The surface covered by this nanobody lay on a bacterial sigma-54 dependent transcriptional regulator. It comprised an exposed helix, the strands beside it, and nearby parts of other helices and a loop.

Target sequence: MSNPKILVVDDDKIIRLTVAQCLEPQGYEVATASNGKEALQQIQEQPFDLILLDLKMAGMKGLEVLKQAHEIAPATKIVVFSGHSSIEEAVKAMKLGAVDFIQKPMGYIQKPFNPTQLRELVTNVLNDRSLKK

Starting nanobody sequence: QVQLVESGGGLVQAGGSLRLSCAASGFTVSENMMAWYRQAPGKEREWVAAIAALLDETRYADSVKGRFTISRDNAKNTVYLQMNSLKPEDTAVYYCNVRIPREGSFAKQYWGQGTQVTVSA

Predicted starting complex, target first:
């Protein structure tokens, strides 16, 4: 009934703003966090349907944030960002409870993402059982 | 402080055109997602069009695609909605909207007071 709630965790302000501009017109409510401590505080304070988590952040390591977020909110889906293509990071993130992993389309292109691809991934993750038919 | 002021509404015959304006203050339209919504009598407010400045992207509800165009004038800090080929079904109060990100929270939405558009048969 309520619009899905998404938390975007990234220390890059432009990434946070761009993701919000991509998703909010689709009917999502988007919150942002600039670091792991802020993200975990928000997850403690309210439920989210989805967390988009950058693994590369200053301070608390992104994989530690992923682990703690999953412990606090095991029903919340977590998709991780990677600035470096790394199957090893993706596997580790999946072992810690991430449900999907976003990679940049080109190996030397910075974040961000393709907006259409981001919208599709978020839709798929939030509607998981309908997509597996 | 954030303010949005819509203008340009009025009465027009079907097939006609109107241009709505949304003058913004307290933020810059070039850095934020701006949108138009509308609310017909007895109905819920519905999204019409959005301009996502950081994505350089415009999006439209299916019911208005090809007839409405959202645009902005950064020097005037104003967003427009050009409405062509108007139909009686477009009759509504039209609202300008901005979503302003808040660090550590959801974006805060701000609304104008709205401008009435009435399309006669």
């Amino acid at each position: 009934m309520s619009n899905p709630k998404i938390l975007v965790v990234d220390d890059d302000k432009i990434i946070r703003l761009t993701v919000a501009q991509c998703l909010e017109p689709q009917g999502y409510e988007v919150a942002t966090a600039s670091n792991g401590k802020e993200a975990l505080q928000q997850i403690q304070e309210q439920p989210f349907d989805l967390i988009l988590l950058d693994l590369k952040m200053a301070g608390m390591k992104g994989l530690e944030v992923l682990k703690q977020a999953h412990e606090i909110a095991p029903a919340t889906k977590i998709v991780v960002f990677s600035g470096h293509s790394s199957i090893e990071e993706a596997v580790k993130a999946m072992k810690l409870g991430a449900v999907d992993f976003i990679q940049k389309p080109m190996g030397y292109i910075q974040k961000p993402f393709n907006p259409t691809q981001l919208r599709e991934l978020v839709t798929n993750v939030l509607n998981d059982r309908s997509l597996k038919k | 402080q954030v303010q949005l002021v819509e203008s340009g509404g009025g009465l027009v015959q079907a097939g006609g055109s109107l241009r709505l304006s949304c003058a913004a203050s307290g933020f810059t339209v070039s850095e934020n997602m701006m949108a138009w919504y509308r609310q017909a009598p007895g109905k819920e407010r519905e999204w019409v069009a959005a301009i996502a400045a950081l994505l350089d992207e415009t999006r439209y509800a299916d019911s208005v695609k090809g007839r409405f165009t959202i645009s902005r004038d950064n020097a005037k800090n104003t967003v427009y909605l050009q409405m062509n080929s108007l139909k009686p079904e477009d009759t509504a109060v039209y609202y300008c909207n901005v979503r302003i990100p808040r660090e550590g929270s959801f974006a805060k939405q701000y609304w104008g007071q709205g401008t009435q558009v009435t399309v006669s048969a």

All structures and outcomes here were computed rather than measured, so real binding may differ. Residues are numbered sequentially along each chain, not by an antibody scheme.

In the starting model, the binder's CDR1 and CDR2 gathered around target Gln21 on the helix, with CDR2 also reaching target Arg119. CDR3 ran along the target strand from Glu29 to Thr32. Each mutant was made from, and compared with, the best design up to that point, called the parent sequence.

## Mutant 1: positions 54 and 107

Binder leucine 54 was changed to proline and alanine 107 to valine. Leu54 had rested against target Leu17 and Gln21, with a backbone hydrogen bond to the latter, while Ala107 only grazed target Glu24 and Val30. Predicted affinity was much lower, and no reliable binding arrangement emerged. Proline may have distorted the CDR2 backbone, though the valine could also have contributed.

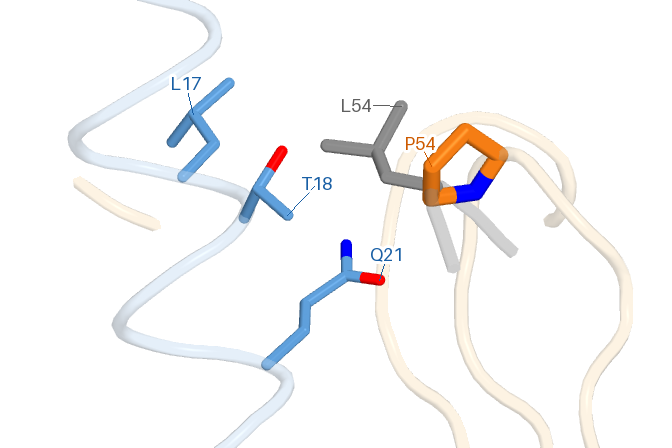
Leucine 54 to proline is overlaid on the parent pose, with the old side chain gray, the new one orange, and target Leu17, Thr18 and Gln21 blue. Only one of the repeated predictions is pictured each time, with dashes for its possible hydrogen bonds; the text counts only contacts that most of the models share.

## Mutant 2: positions 104 and 105

In CDR3, glycine 104 went to aspartate and serine 105 to asparagine. The glycine backbone had hydrogen-bonded to target Glu38 and Gln42, and the serine backbone to that of target Thr32. The modelled interface deteriorated sharply, leaving the binder's placement uncertain. Larger side chains may have crowded this stretch, and aspartate may have been repelled by Glu38.

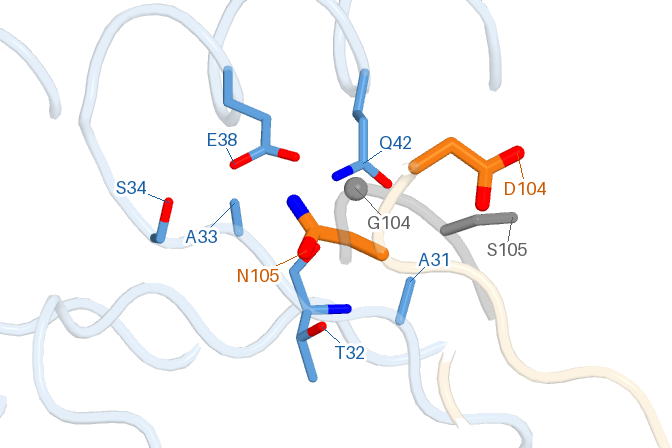
Glycine 104 to aspartate and serine 105 to asparagine are overlaid on the parent pose near target Thr32, Glu38 and Gln42.

## Mutant 3: positions 31 and 106

This mutant combined glutamate 31 to lysine in CDR1 with phenylalanine 106 to alanine in CDR3. The Glu31 backbone had bonded to target Gln21, and Phe106 had nestled among target Lys5, Glu29, Val30, Ala31, Gln46 and Phe48. Predicted affinity was far lower, with no dependable model of the complex. Losing the well-packed ring was a plausible cause, but the lysine was not tested separately.

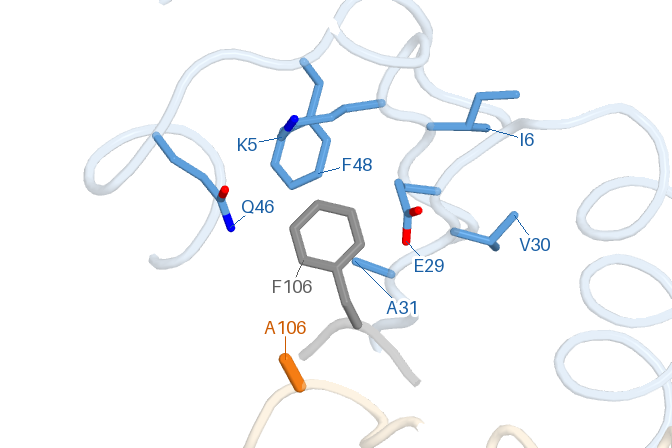
Phenylalanine 106 to alanine is superimposed on the parent pose beside target Lys5, Ala31 and Phe48.

## Mutant 4: position 105

Binder serine 105, whose backbone paired with that of target Thr32, was mutated to glycine. The modelled interface improved greatly, and this became the parent sequence.

Gly105 kept the backbone bond. Binder Ala50 gained contact with target Pro25, while target Glu38 lost both its bond to binder Gly104 and its unfavorable closeness to binder Glu103. Being small and flexible, glycine probably let the loop settle more easily against the strand.

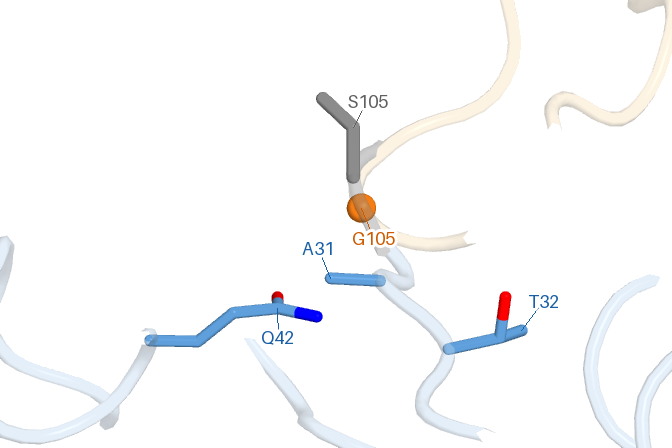
Serine 105 to glycine is shown with target Ala31, Thr32 and Gln42.

## Mutant 5: positions 59 and 101

Binder arginine 59 and proline 101 were both changed to alanine. Arg59 had pressed against target Arg119 despite their shared positive charge, and Pro101 against target Leu17. The pair gave much lower predicted affinity, and the binder could not be placed with confidence. Lost packing or a looser CDR3 may have outweighed any relief of repulsion.

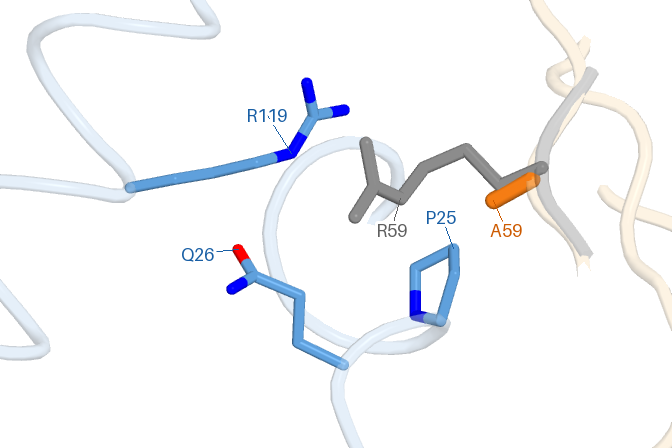
Arginine 59 to alanine is overlaid on the parent pose near target Pro25, Gln26 and Arg119.

## Mutant 6: positions 31 and 54

The binder mutations were glutamate 31 to methionine and leucine 54 to isoleucine. In this parent, Glu31 only brushed target Gln21, whereas Leu54 lay against target Leu17 and Gln21. The modelled interface deteriorated markedly. Met31 made no consistent contact, and Ile54 retained the leucine's partners and backbone bond, so the contacts did not explain so large a loss.

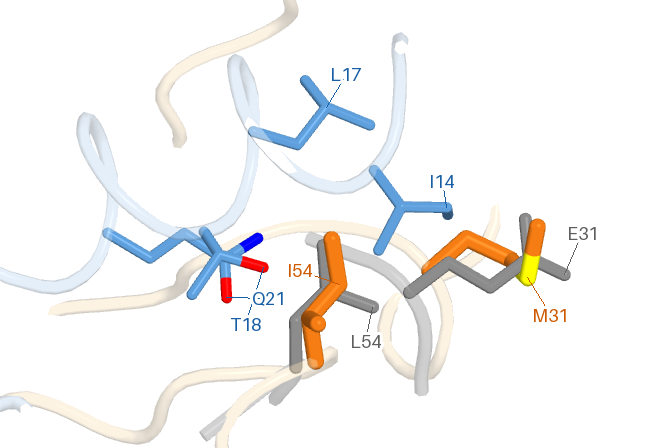
Leucine 54 to isoleucine and glutamate 31 to methionine appear with target Ile14, Leu17 and Gln21.

## Mutant 7: positions 31 and 59

Binder glutamate 31, in slight contact with target Gln21, went to glutamine, and arginine 59, beside target Arg119, went to histidine. Predicted affinity was higher, and both mutations were carried forward.

Gln31 made a backbone hydrogen bond to Gln21, and His59 rested on target Pro25, which binder Ala50 no longer contacted. Binder Gly104 regained its bond to target Glu38. A mostly neutral histidine plausibly removed repulsion while still offering a ring for packing, although neither mutation was isolated.

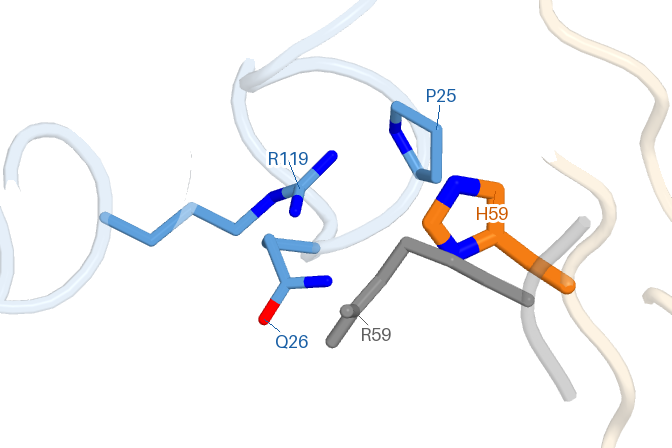
Arginine 59 to histidine is shown with target Pro25, Gln26 and Arg119.

## Mutant 8: positions 54 and 102

Leucine 54 to proline was paired with arginine 102 to aspartate. Binder Leu54 had engaged target Leu17 and Gln21, while binder Arg102 scarcely reached target Thr32. Predicted affinity came out far lower, and no trustworthy pose was found. Both mutants carrying Pro54 behaved this way, which suggested that CDR2 tolerated its rigid backbone poorly, though each included another mutation.

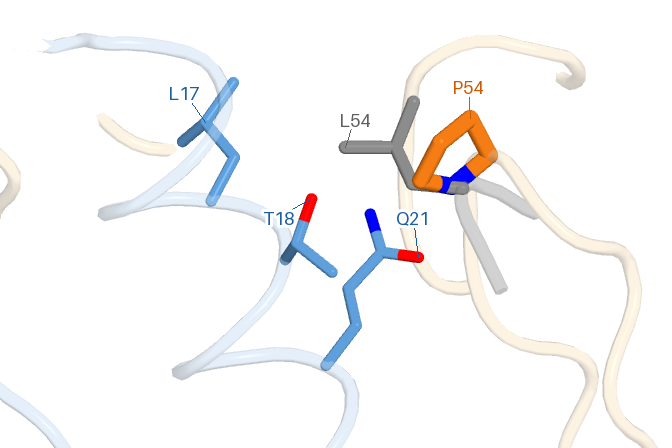
Leucine 54 to proline is superimposed on the parent pose beside target Leu17, Thr18 and Gln21.

## Mutant 9: positions 59 and 105

Histidine 59 to arginine and glycine 105 to serine restored two of the binder's starting residues. His59 had contacted target Pro25, and Gly105 the backbone of target Thr32. The modelled interface deteriorated substantially.

Arg59 still touched Pro25 but sat near the positive target Arg119 again. Ser105 made only glancing contacts, without the backbone bond, and binder Arg99 lost a salt bridge to target Glu24. Repulsion and poorer strand pairing may both have mattered.

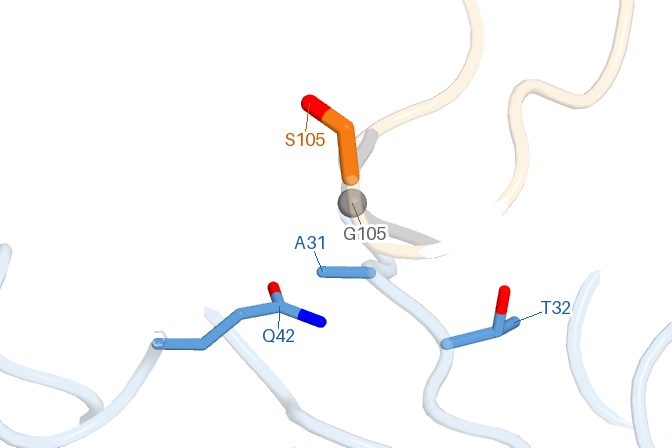
Glycine 105 to serine appears beside target Ala31, Thr32 and Gln42.

## Mutant 10: position 101

In CDR3, proline 101, which leaned on target Leu17, was changed to histidine. The modelled interface improved, making this the new parent sequence.

His101 kept the Leu17 contact, reached target Ala20 and Thr32, and hydrogen-bonded to target Glu24. Binder Arg99 gave up its packing and salt bridge with that glutamate. The histidine ring seemed to suit this junction of helix and strand because it could both cover nonpolar surface and donate a hydrogen bond.

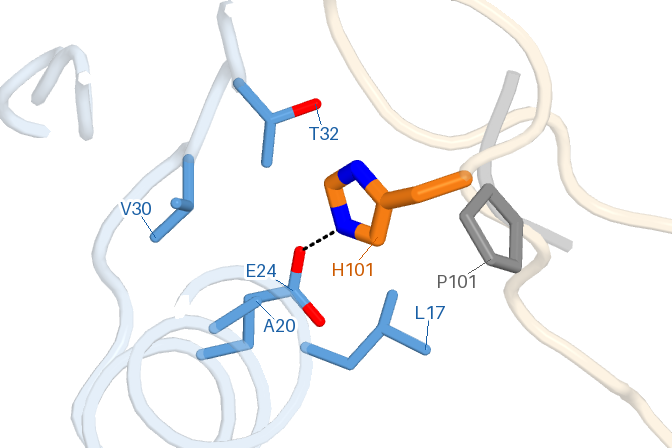
Proline 101 to histidine is shown among target Leu17, Ala20, Glu24 and Thr32.

## Mutant 11: position 105

Binder glycine 105, paired through its backbone with target Thr32, was mutated to threonine. Predicted affinity was lower. Thr105 kept the same bond, so the contacts offered no explanation. Together with the serine results, this suggested that a side chain here hindered the loop's preferred shape.

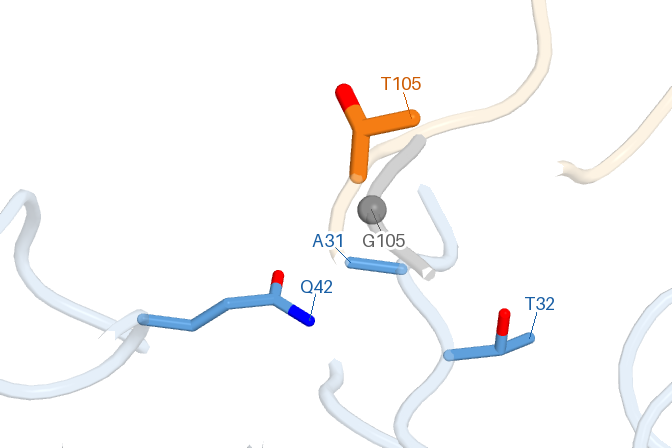
Glycine 105 to threonine is drawn with target Ala31, Thr32 and Gln42.

## Mutant 12: position 52

Alanine 52 to arginine altered a CDR2 residue that had only skimmed target Gln21. A severe deterioration of the modelled interface followed, with no reliable placement of the binder. There was probably too little room for a long, charged side chain where CDR2 approached the helix.

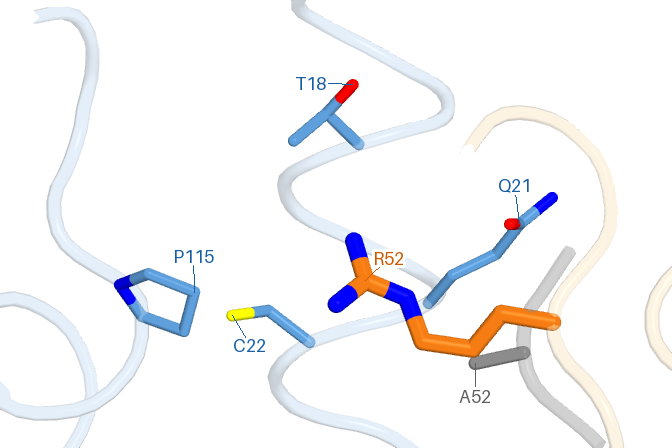
Alanine 52 to arginine is shown near target Thr18, Gln21, Cys22 and Pro115.

## Mutant 13: position 32

In CDR1, asparagine 32, which made marginal contact with target Gln21, went to tyrosine. Predicted affinity was about the same, and the parent sequence was retained. Tyr32 lay against target Leu17, but binder Gly104 lost its bond to target Glu38. These changes may have offset each other, or both may have mattered little.

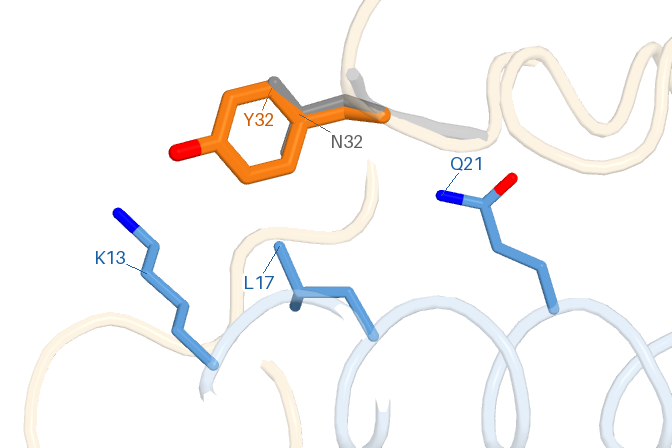
Asparagine 32 to tyrosine appears with target Lys13, Leu17 and Gln21.

## Mutant 14: position 31

Binder glutamine 31, whose backbone bonded to target Gln21, was changed to leucine. The modelled interface was essentially unchanged, and the mutation was not kept. Leu31 made the same bond, consistent with a contact that depended little on which of these side chains was present.

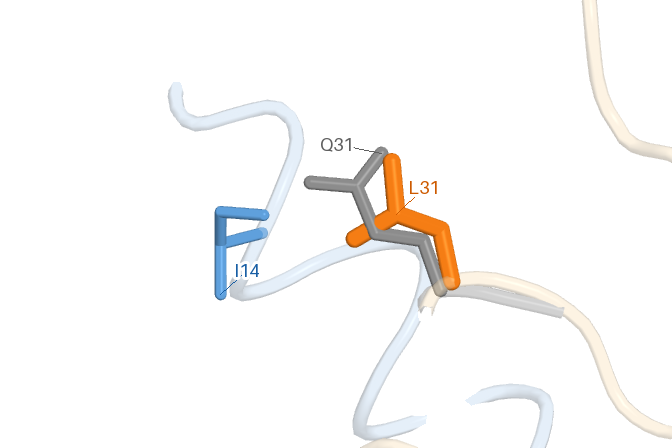
Glutamine 31 to leucine is shown near target Ile14.

## Mutant 15: position 54

Leucine 54 to phenylalanine enlarged the binder residue lying against target Leu17 and Gln21. The result was lower predicted affinity. Phe54 preserved those contacts and the backbone bond and also reached target Ile14, but binder Leu55 lost its packing against Gln21. The ring may have gained its extra contact by displacing its neighbor.

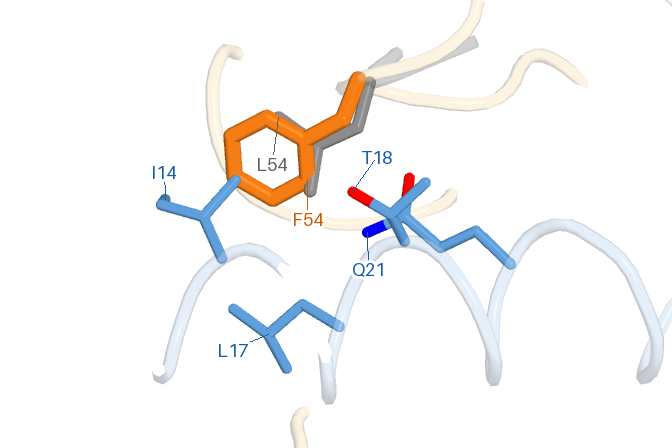
Leucine 54 to phenylalanine is drawn with target Ile14, Leu17, Thr18 and Gln21.

## Mutant 16: positions 104 and 106

Binder glycine 104 went to isoleucine and phenylalanine 106 to methionine. Gly104 had bonded to target Glu38, and Phe106 had spanned from the target strands to Gln46 and Phe48. The modelled interface deteriorated.

Ile104 traded the hydrogen bond for packing against target Glu38 and Gln42. Met106 held the strand contacts but lost Gln46 and Phe48. New backbone bonds, from binder Arg102 to target Thr32 and binder Glu103 to target Ser34, apparently could not compensate for losing the ring, the glycine or both.

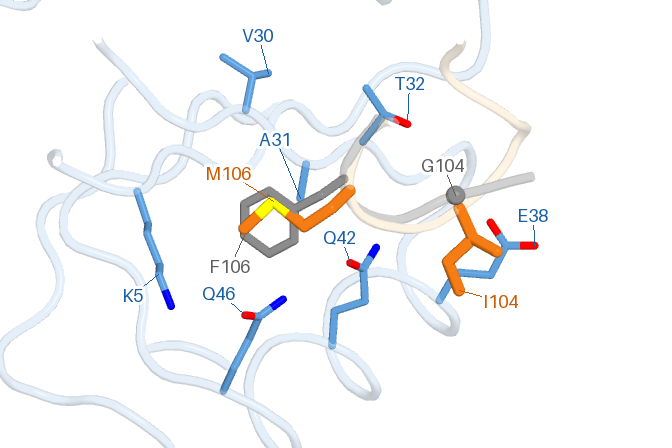
Phenylalanine 106 to methionine and glycine 104 to isoleucine appear with target Lys5, Ala31, Glu38 and Gln42.

## Mutant 17: positions 54 and 55

CDR2 received leucine 54 to asparagine and leucine 55 to phenylalanine. Leu54 had covered target Leu17 and Gln21, and Leu55 target Thr18, Gln21, Cys22 and Pro115. Predicted affinity was much lower.

Asn54 kept the backbone bond and added a hydrogen bond to Thr18 but lost the leucine's packing, while Phe55 retained only Thr18 and Pro115. In CDR3, Arg99 regained contact with target Glu24, His101 lost target Thr32, and Gly104 lost its bond to target Glu38. A poorer nonpolar fit along the helix was the likely cost.

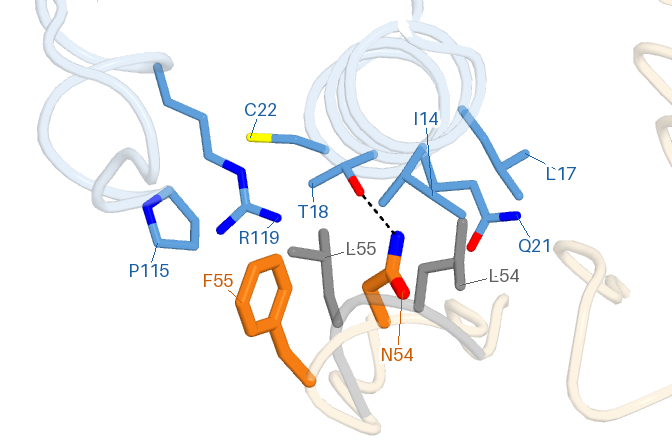
Leucine 54 to asparagine and leucine 55 to phenylalanine are shown with target Leu17, Thr18, Gln21, Cys22 and Pro115.

## Mutant 18: position 106

Binder phenylalanine 106, surrounded by target Lys5, Glu29, Val30, Ala31, Gln46 and Phe48, was mutated to glutamine. The modelled interface deteriorated. Gln106 only brushed Val30, Ala31 and Gln46, suggesting that a flexible polar side chain could not replace the broad aromatic face.

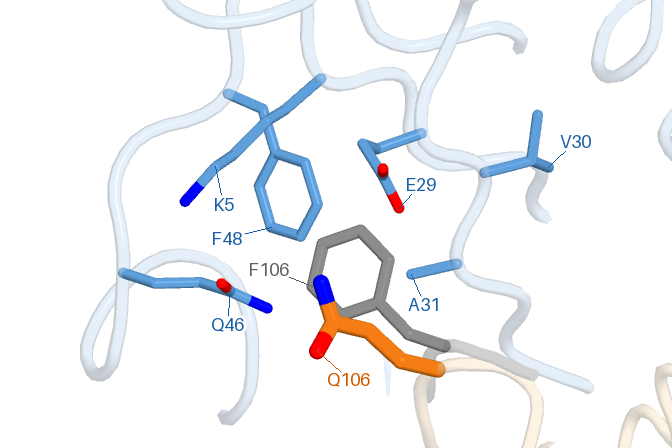
Phenylalanine 106 to glutamine is drawn among target Lys5, Val30, Ala31, Gln46 and Phe48.

## The resulting design

The best design was mutant 10, with far higher predicted affinity than the start and a confidently modelled interface. It carried glutamate 31 to glutamine, arginine 59 to histidine, proline 101 to histidine and serine 105 to glycine.

Final nanobody sequence: QVQLVESGGGLVQAGGSLRLSCAASGFTVSQNMMAWYRQAPGKEREWVAAIAALLDETHYADSVKGRFTISRDNAKNTVYLQMNSLKPEDTAVYYCNVRIHREGGFAKQYWGQGTQVTVSA

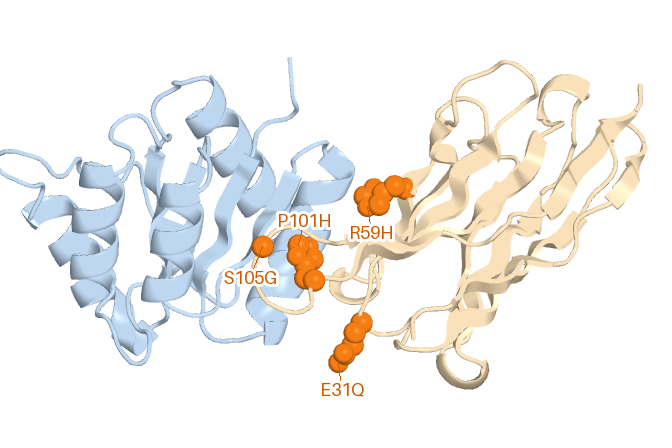
The final complex is shown with the target pale blue, the binder pale orange, and side chains that differ from the start as orange spheres.

Along the target helix, the predictions favored keeping leucines at binder positions 54 and 55, with the backbones of residues 31, 53 and 54 bonded to target Gln21. Every mutant replacing Leu54 fared worse, although only phenylalanine was tested alone. Near target Arg119, the preferred designs had histidine rather than arginine at binder position 59 and retained the salt bridge from binder Glu57, which was never varied. Leucine at 31 and tyrosine at 32 in CDR1 were tolerated without benefit.

In CDR3, the predictions favored histidine at 101 to bridge helix and strand and bond to target Glu24, glycine at 105 to pair with target Thr32, and phenylalanine at 106 to cover the patch around target Ala31 and Phe48. They argued against giving the binder a long, charged residue at 52, proline or extra bulk at 54, positive charge at 59, a side chain at 105, or a nonaromatic residue at 106.